# Designing a minibinder for a GAF domain-containing protein

The target is a GAF domain-containing protein from Chloroflexota.

Target sequence: MNPTELPPTVQKALGEEAAHDLVSWLDARLSSATPISAFTARQKANVFVLENISNLLLAATPELQEVGNRPVWHVPIDLTLPKKGRVGRIGTIAIDATYGEVHYDDKLVDEMTAVTERLMHEAITS

Starting binder sequence: SKPKKIMKNLYKLVDALIKILEELQKEDKSFDDNIERLKSDLKKLKEKAKDPKYIGYPFEILDELLSIVDEIEAIKKAIKKKKQ

This is the structural model for those sequences.
Amino acid sequence: MNPTELPPTVQKALGEEAAHDLVSWLDARLSSATPISAFTARQKANVFVLENISNLLLAATPELQEVGNRPVWHVPIDLTLPKKGRVGRIGTIAIDATYGEVHYDDKLVDEMTAVTERLMHEAITS
Amino acid sequence: SKPKKIMKNLYKLVDALIKILEELQKEDKSFDDNIERLKSDLKKLKEKAKDPKYIGYPFEILDELLSIVDEIEAIKKAIKKKKQ
Repeated sequence: MNPTELPPTVQKALGEEAAHDLVSWLDARLSSATPISAFTARQKANVFVLENISNLLLAATPELQEVGNRPVWHVPIDLTLPKKGRVGRIGTIAIDATYGEVHYDDKLVDEMTAVTERLMHEAITS
Repeated sequence: SKPKKIMKNLYKLVDALIKILEELQKEDKSFDDNIERLKSDLKKLKEKAKDPKYIGYPFEILDELLSIVDEIEAIKKAIKKKKQ
């Protein structure tokens, strides 16, 4: 995280000084090398799918795995529809647990979008 | 101490974020499910933060709150884009 950037929402909610203190405290702890929590991974996945695919997608419980001695969150993504609830699984998103980077490319987004559209069609016509 | 001040600011932030989400819900009903989940997550996080183990080390709680802030910003952007 860049310590000189203040999230506007935090600044608005708390005022500039309190917001800066909170963000600066977090930045001072970044060297801990502690993996991000399942909660954070889930929320990062929710942001990713909302921005790139659909607000009808919801991250489910992440699973922490090690890939080449690096921790990686695997976050299942489900399609949910109003009144019907969860209708199916779209796929999974991999998130680097140390740095929080979502591993993706345009192919992944296209594939997840196609699965989303197919499952929506099947749920509506069944 | 400074850790107790940080925790009080985190509680204040949770309450403010819930109010922001309620305002966003009035702007666009298509995000009702996202917003209700986030309000529930914020309430759970506020209860989680009461665990004494976080008083001296609130890093996990702050990181989790900031991830919710990011999602709120994504919703605000999505609502603005729909109005254009």

All structures and binding effects described here are computed predictions, not laboratory measurements.

## The binder's third and first helices

Is the E60A variant predicted to bind more strongly than the starting design, or more weakly? More weakly. The replacement removes a negative charge from the binder's third helix, but neither version settles reliably on the target, so no contact explains the drop.

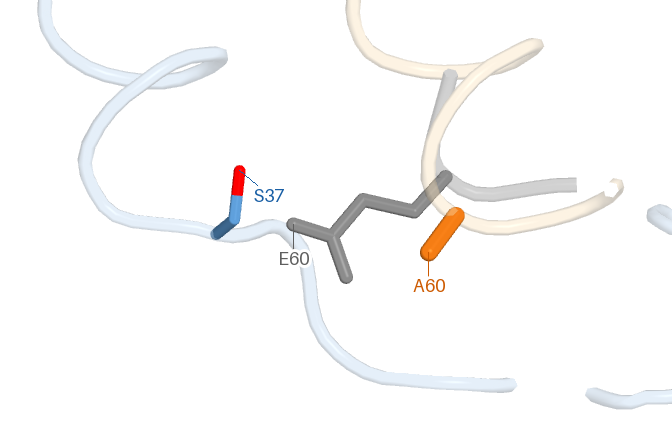
E60A near the target's Ser37, with the old side chain gray, the new one orange and target residues blue. Dashes in these pictures mark polar contacts in a single prediction; the description keeps to bonds found in a majority of the models.

Does L66H affect predicted binding? It seems to: binding weakens. Histidine puts a polar ring in place of a hydrophobic side chain on the third helix. Both placements are uncertain, which leaves the cause open.

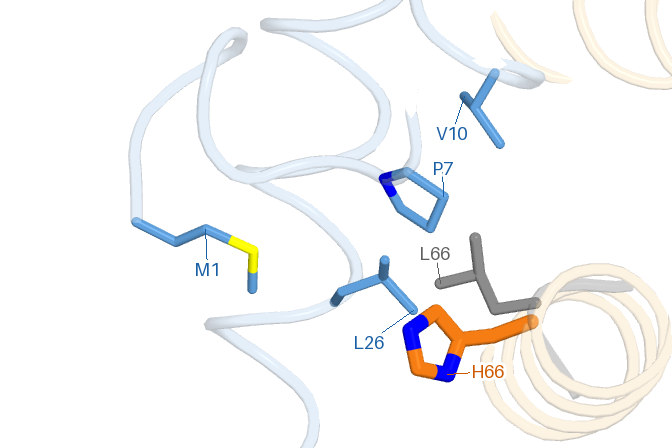
L66H with the target's Met1, Pro7, Val10 and Leu26.

Is E64S+I68V a neutral change? No, it is predicted to be detrimental. Both replacements shorten side chains on the third helix, again with no dependable contacts to compare. The starting sequence remains the working design.

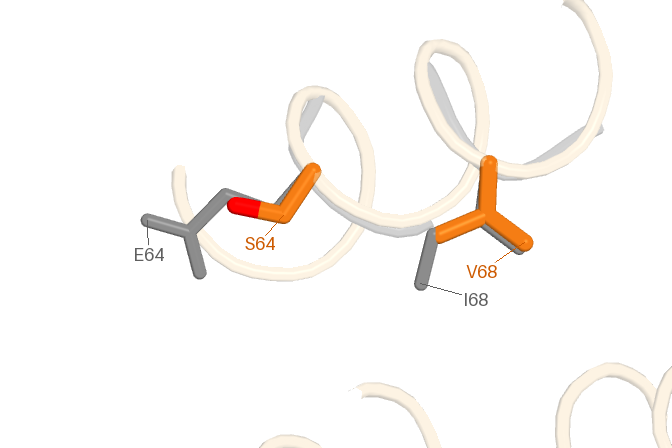
E64S+I68V, with the old binder laid onto the new pose and no target residue close enough to draw.

Which is expected to bind more strongly, K12R or the working design? The variant, by a large margin. The binder now takes up a well-defined position, with Arg12 on its first helix resting against the target's Leu14. Arginine keeps lysine's charge but ends in a broader, flat group, which may pack better there. K12R is carried forward.

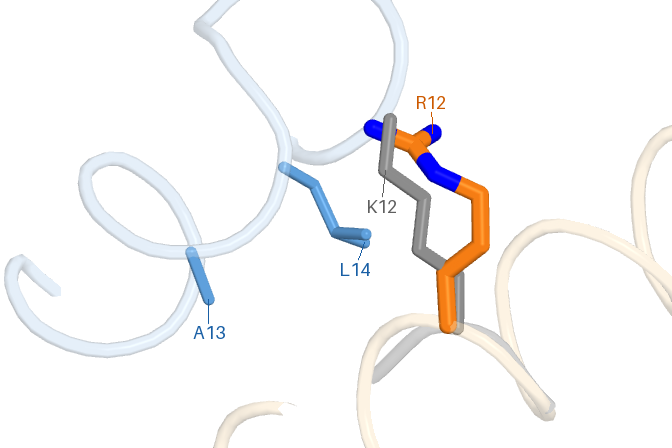
K12R beside the target's Ala13 and Leu14.

## Around the target's Leu26, Gln43 and Leu50

Is L62E+I75Q modelled as a stronger binder than the working design, or a weaker one? A much weaker one. The binder's Leu62 had nestled against the target's Leu22, Trp25 and Leu26, while its Ile75 grazed the target's Leu50. The variant has no reliable placement. A charge in that hydrophobic patch is a plausible cause, though this trial cannot separate the two replacements.

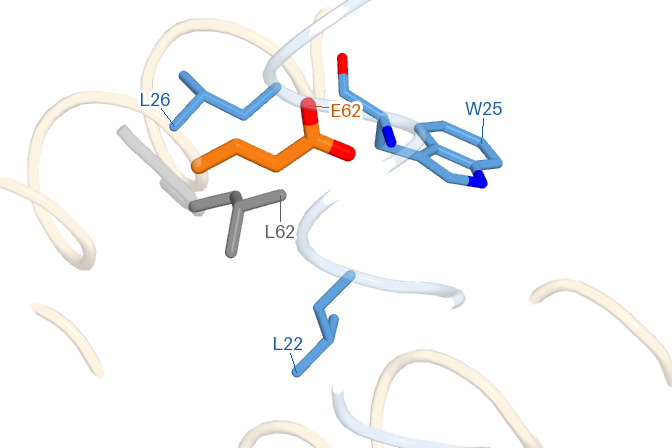
L62E by the target's Leu22, Trp25 and Leu26, with the variant laid onto the earlier design's pose.

Does D63P alter how the binder is expected to bind? It seems to: binding weakens greatly. The binder's Asp63 had hydrogen-bonded to the target's Thr40, and with proline the whole arrangement becomes uncertain. Proline cannot make that side-chain bond and, lacking a backbone NH, probably distorts the third helix too.

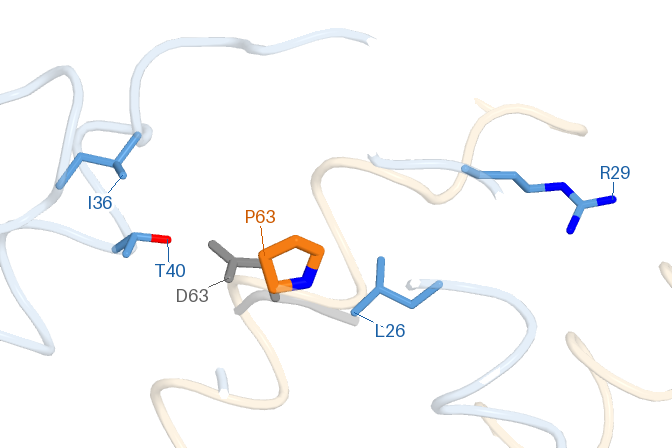
D63P with the target's Leu26, Arg29, Ile36 and Thr40.

Is A78K neutral for predicted binding? No, it is very detrimental. The binder's Ala78 only brushed the target's Leu50, yet lysine leaves the complex without a clear geometry. A long, charged side chain may fit poorly there, although so light a contact hardly explains the size of the loss.

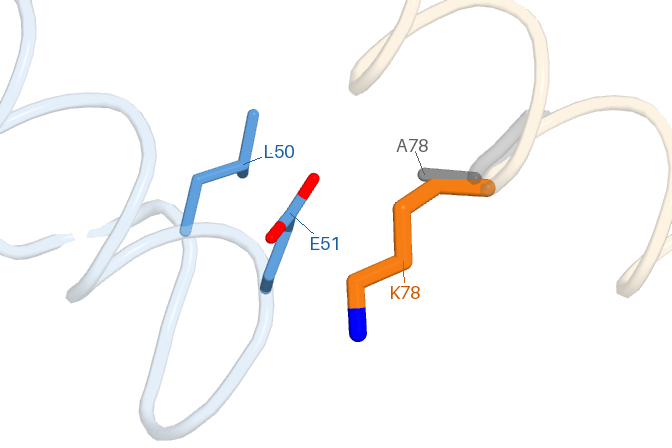
A78K near the target's Leu50 and Glu51.

Between L10F+S67H and the working design, which has the stronger computed binding? The working design, by far. Its Leu10 lies against the target's Leu22, and its Ser67 against the target's Thr40 and Gln43. The variant puts a bulky ring at each position and no longer docks convincingly, perhaps because one or both crowd the interface.

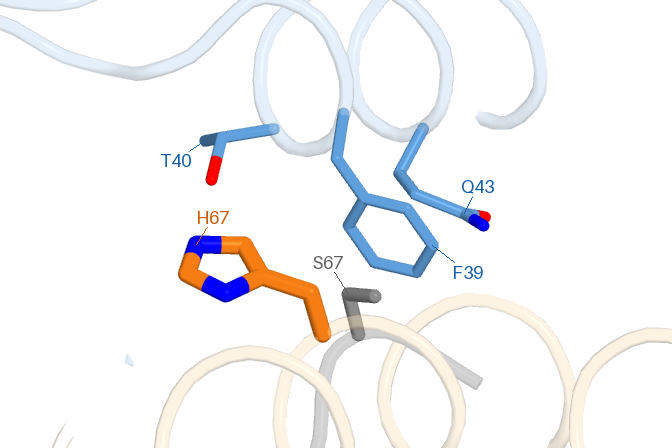
S67H with the target's Phe39, Thr40 and Gln43.

Should F31L+L66M be a stronger binder or a weaker one? A far weaker one, in the prediction. Phe31, in a binder loop, had leaned on the target's Asn55, and the binder's Leu66 on the target's Leu26. Both new residues are hydrophobic, yet the placement becomes unreliable, suggesting that shape matters at one or both sites.

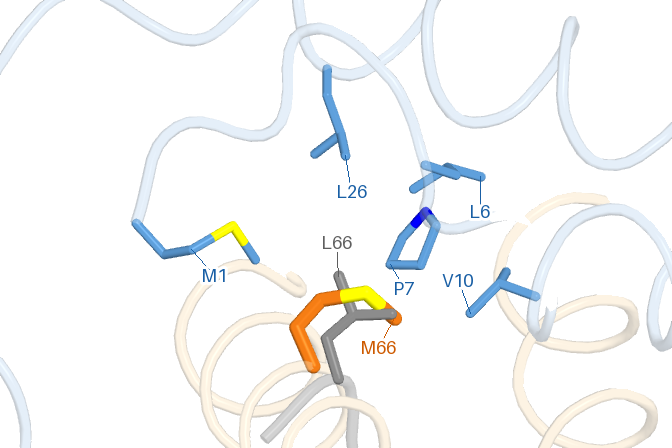
L66M among the target's Met1, Leu6, Pro7, Val10 and Leu26.

Does L38R make a difference to modelled binding? It appears to: binding falls sharply. Leu38, on the binder's second helix, had only slight contact with the target's Gln43, and the variant finds no dependable position. That contact explains little; arginine may instead upset packing between the binder's own helices.

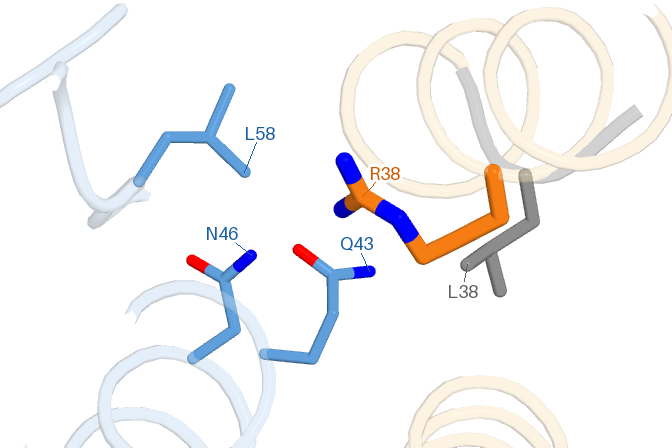
L38R near the target's Gln43, Asn46 and Leu58.

## The target's Asn55, Trp25 and Phe39

Is S30K+L62F a neutral pair? No, it is predicted to weaken binding. The binder's Lys30 keeps serine's backbone hydrogen bond to the target's Asn55 and adds packing there. Its Phe62, however, reaches only the target's Leu26, where leucine also met Leu22 and Trp25, and the binder's Leu66 loses hold of that same Leu26. The rigid ring may fit this patch less well, though its effect is not isolated.

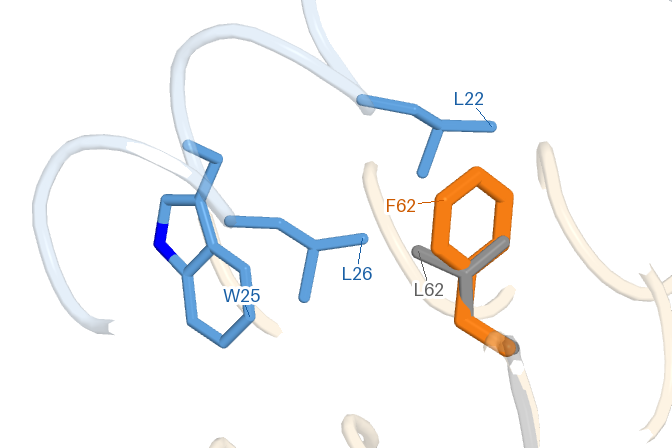
L62F with the target's Leu22, Trp25 and Leu26.

How does E64W compare with the working design? The working design is predicted to bind much more strongly. Its Glu64 hydrogen-bonds to the target's Ser37 and lies along the target's Phe39, whereas the variant has no trustworthy placement. Tryptophan cannot accept that bond as glutamate does, and may be too large for the space.

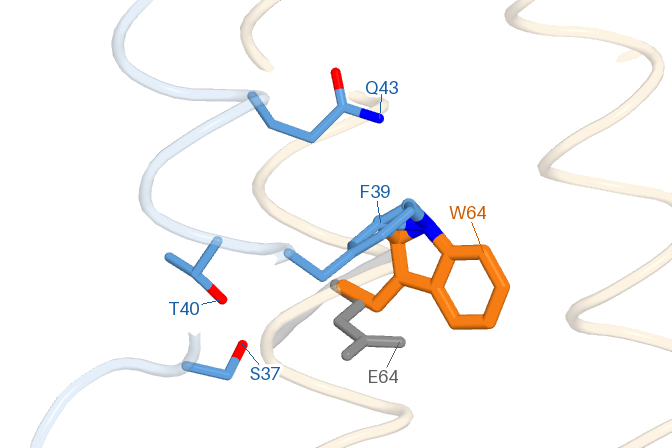
E64W with the target's Ser37, Phe39, Thr40 and Gln43.

Does L17N+I68T give a stronger or a weaker predicted binder? A much stronger one. The binder's Ile68 had rested on the target's Phe39 and Gln43; Thr68 instead hydrogen-bonds to Gln43. The binder's Leu17 had skimmed the target's Thr9, while Asn17 makes no lasting contact.

Elsewhere, the binder's Asp41 gains a hydrogen bond to the target's Gln43 as the binder's Glu71 loses one, and its Arg12 bonds to the backbone of the target's Ala13. Binder residues Leu10 and Ala16 lose their packing, and its Arg37 comes close to the target's like-charged Arg42. A better polar match around Gln43 may outweigh these costs, but neither replacement earns the credit alone. Both join the working design.

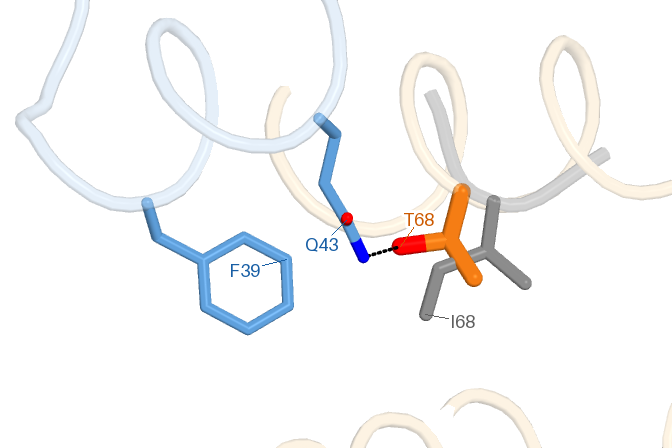
I68T beside the target's Phe39 and Gln43.

Does S67L+E73Y change the computed binding? It seems to: binding becomes far weaker. The binder's Ser67 had sat against the target's Thr40 and Gln43, and its Glu73 against the target's Pro7. The variant's position is uncertain. This second setback with a larger residue at binder position 67 suggests limited room, though each comes with another replacement.

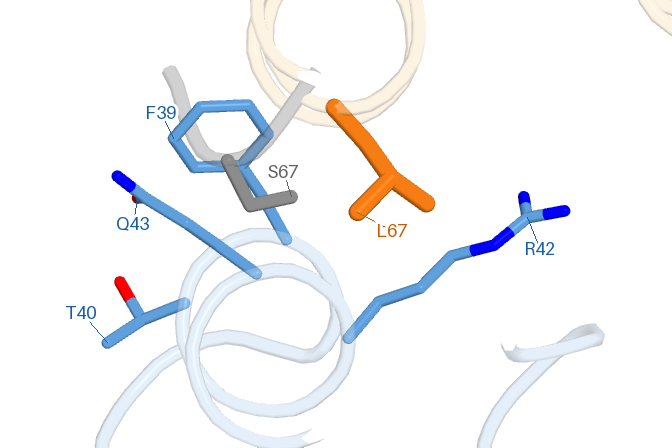
S67L with the target's Phe39, Thr40, Arg42 and Gln43.

Is F59G neutral as far as predicted binding goes? Yes, about neutral. The binder's Phe59 had packed against the target's Arg29, and Gly59 makes a backbone hydrogen bond to it instead. That may offset losing the ring, along with the bond from the binder's Arg12 to the target's Ala13 and the contact of its Ser67 with the target's Thr40. The working design keeps phenylalanine.

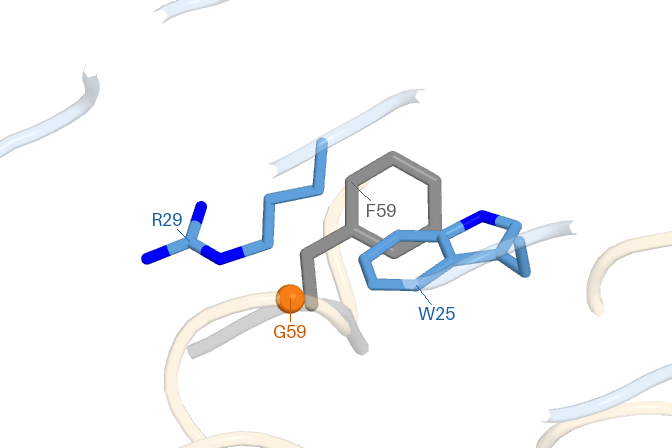
F59G near the target's Trp25 and Arg29.

## Around the target's Ala18, Leu14 and Val10

Which is modelled as binding more strongly, I6T+S67G or the working design? The working design. Its Ile6 packs against the target's Trp25, whereas Thr6 merely grazes the target's Ala18. Glycine at binder position 67 loses the target's Thr40 and keeps only a faint contact with Gln43. Binder residues Glu64, Leu66 and Glu71 gain contacts, but Arg12, Asn34 and Arg37 lose hydrogen bonds to the target's Ala13, Asn55 and Gln43, respectively. The smaller side chains may let the binder shift into a poorer fit.

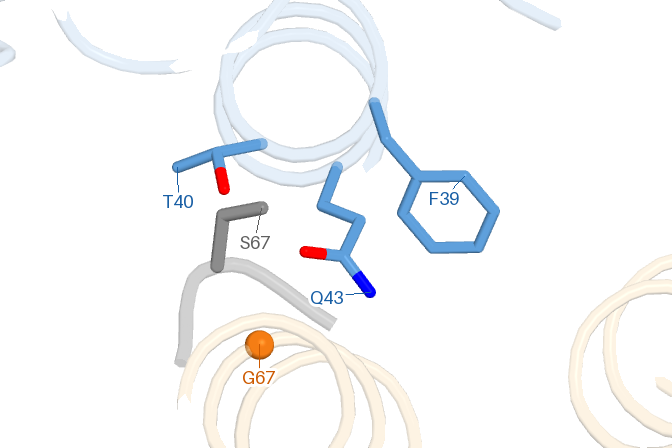
S67G with the target's Phe39, Thr40 and Gln43.

Is N9Q+D33Q expected to bind more strongly or more weakly? More strongly. The binder's Asn9 had only brushed the target's Leu14 and Ala18, and its Asp33 the target's Pro82. Now Gln9 packs against the target's Leu14 and Gln33 against the target's Thr80, each hydrogen-bonding to its partner's backbone. Glutamine's extra carbon probably supplies the reach, though the two contributions cannot be separated. The binder's Leu66 also gains the target's Val10 and Leu22, while its Arg12 loses the bond to the target's Ala13. Both replacements are kept.

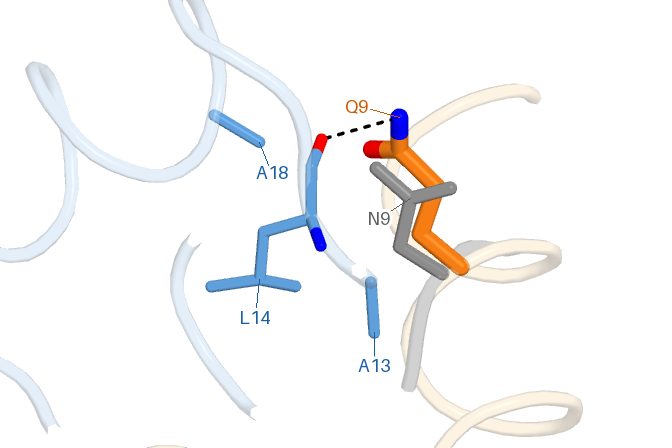
N9Q by the target's Ala13, Leu14 and Ala18, with the old binder laid onto the new pose.

Does F59M+L66V affect predicted binding? It doesn't appear to. The binder's Met59 covers the target's Asp21, Leu22 and Trp25, just as Phe59 does in the working design. The shorter Val66 keeps the target's Pro7 and Val10 but loses Leu6 and Leu22, and the binder's Ala74 leaves the target's Glu51. The remaining hydrophobic packing seems sufficient, and the working design stays as it is.

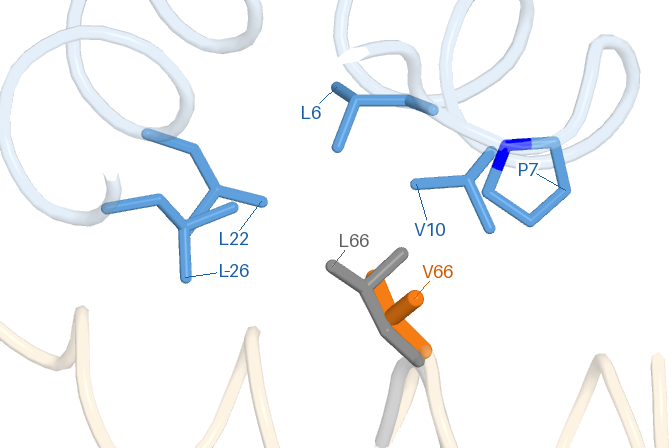
L66V among the target's Leu6, Pro7, Val10, Leu22 and Leu26.

## What this target wants from a binder

The best design carries N9Q+K12R+L17N+D33Q+I68T. It has a confidently modelled interface and is predicted to bind far more strongly than the starting design.

Final binder sequence: SKPKKIMKQLYRLVDANIKILEELQKEDKSFDQNIERLKSDLKKLKEKAKDPKYIGYPFEILDELLSTVDEIEAIKKAIKKKKQ

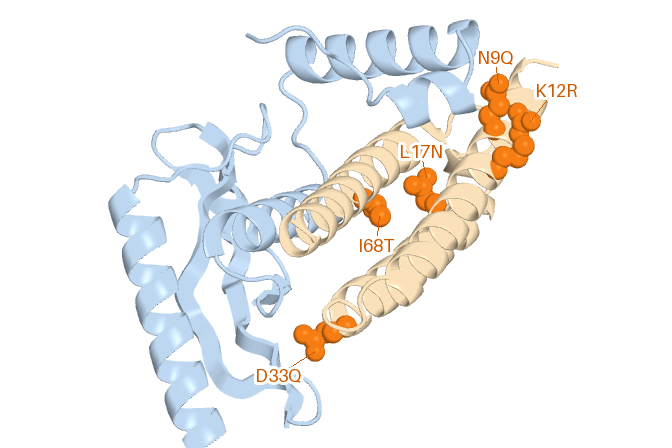
The whole final complex, with the target pale blue, the binder pale orange and side chains that differ from the start as orange spheres.

The predictions favor hydrophobic side chains against the target's Leu6, Pro7, Val10, Leu22 and Trp25. Binder residues Leu62, Leu66 and Val69 provide these, with Leu13 and Phe59 alongside. Position 59 is tolerant, and valine can serve at 66 when paired with Met59.

Around the target's Ser37, Thr40, Arg42 and Gln43, they favor polar partners. The binder's Glu64 bonds to Ser37, and its small Ser67 fits against Thr40 and Gln43. Its Arg37, Asp41 and Thr68 all bond to Gln43, with Asp41 also forming a salt bridge to Arg42.

Further anchors come from the binder's Ser30, Phe31 and Asn34 at the target's Asn55, and from glutamines at binder positions 9 and 33 that reach the target's backbone. Arginine is favored over lysine at binder position 12, although it has no steady target contact in the final model.

On the binder, the predictions argue against alanine at 60, proline at 63, tryptophan at 64, histidine at 66, and long, positively charged side chains at 38 and 78. Less certainly, since the evidence comes from paired replacements, they also disfavor a charge or a ring at 62, and either bulk or glycine at 67.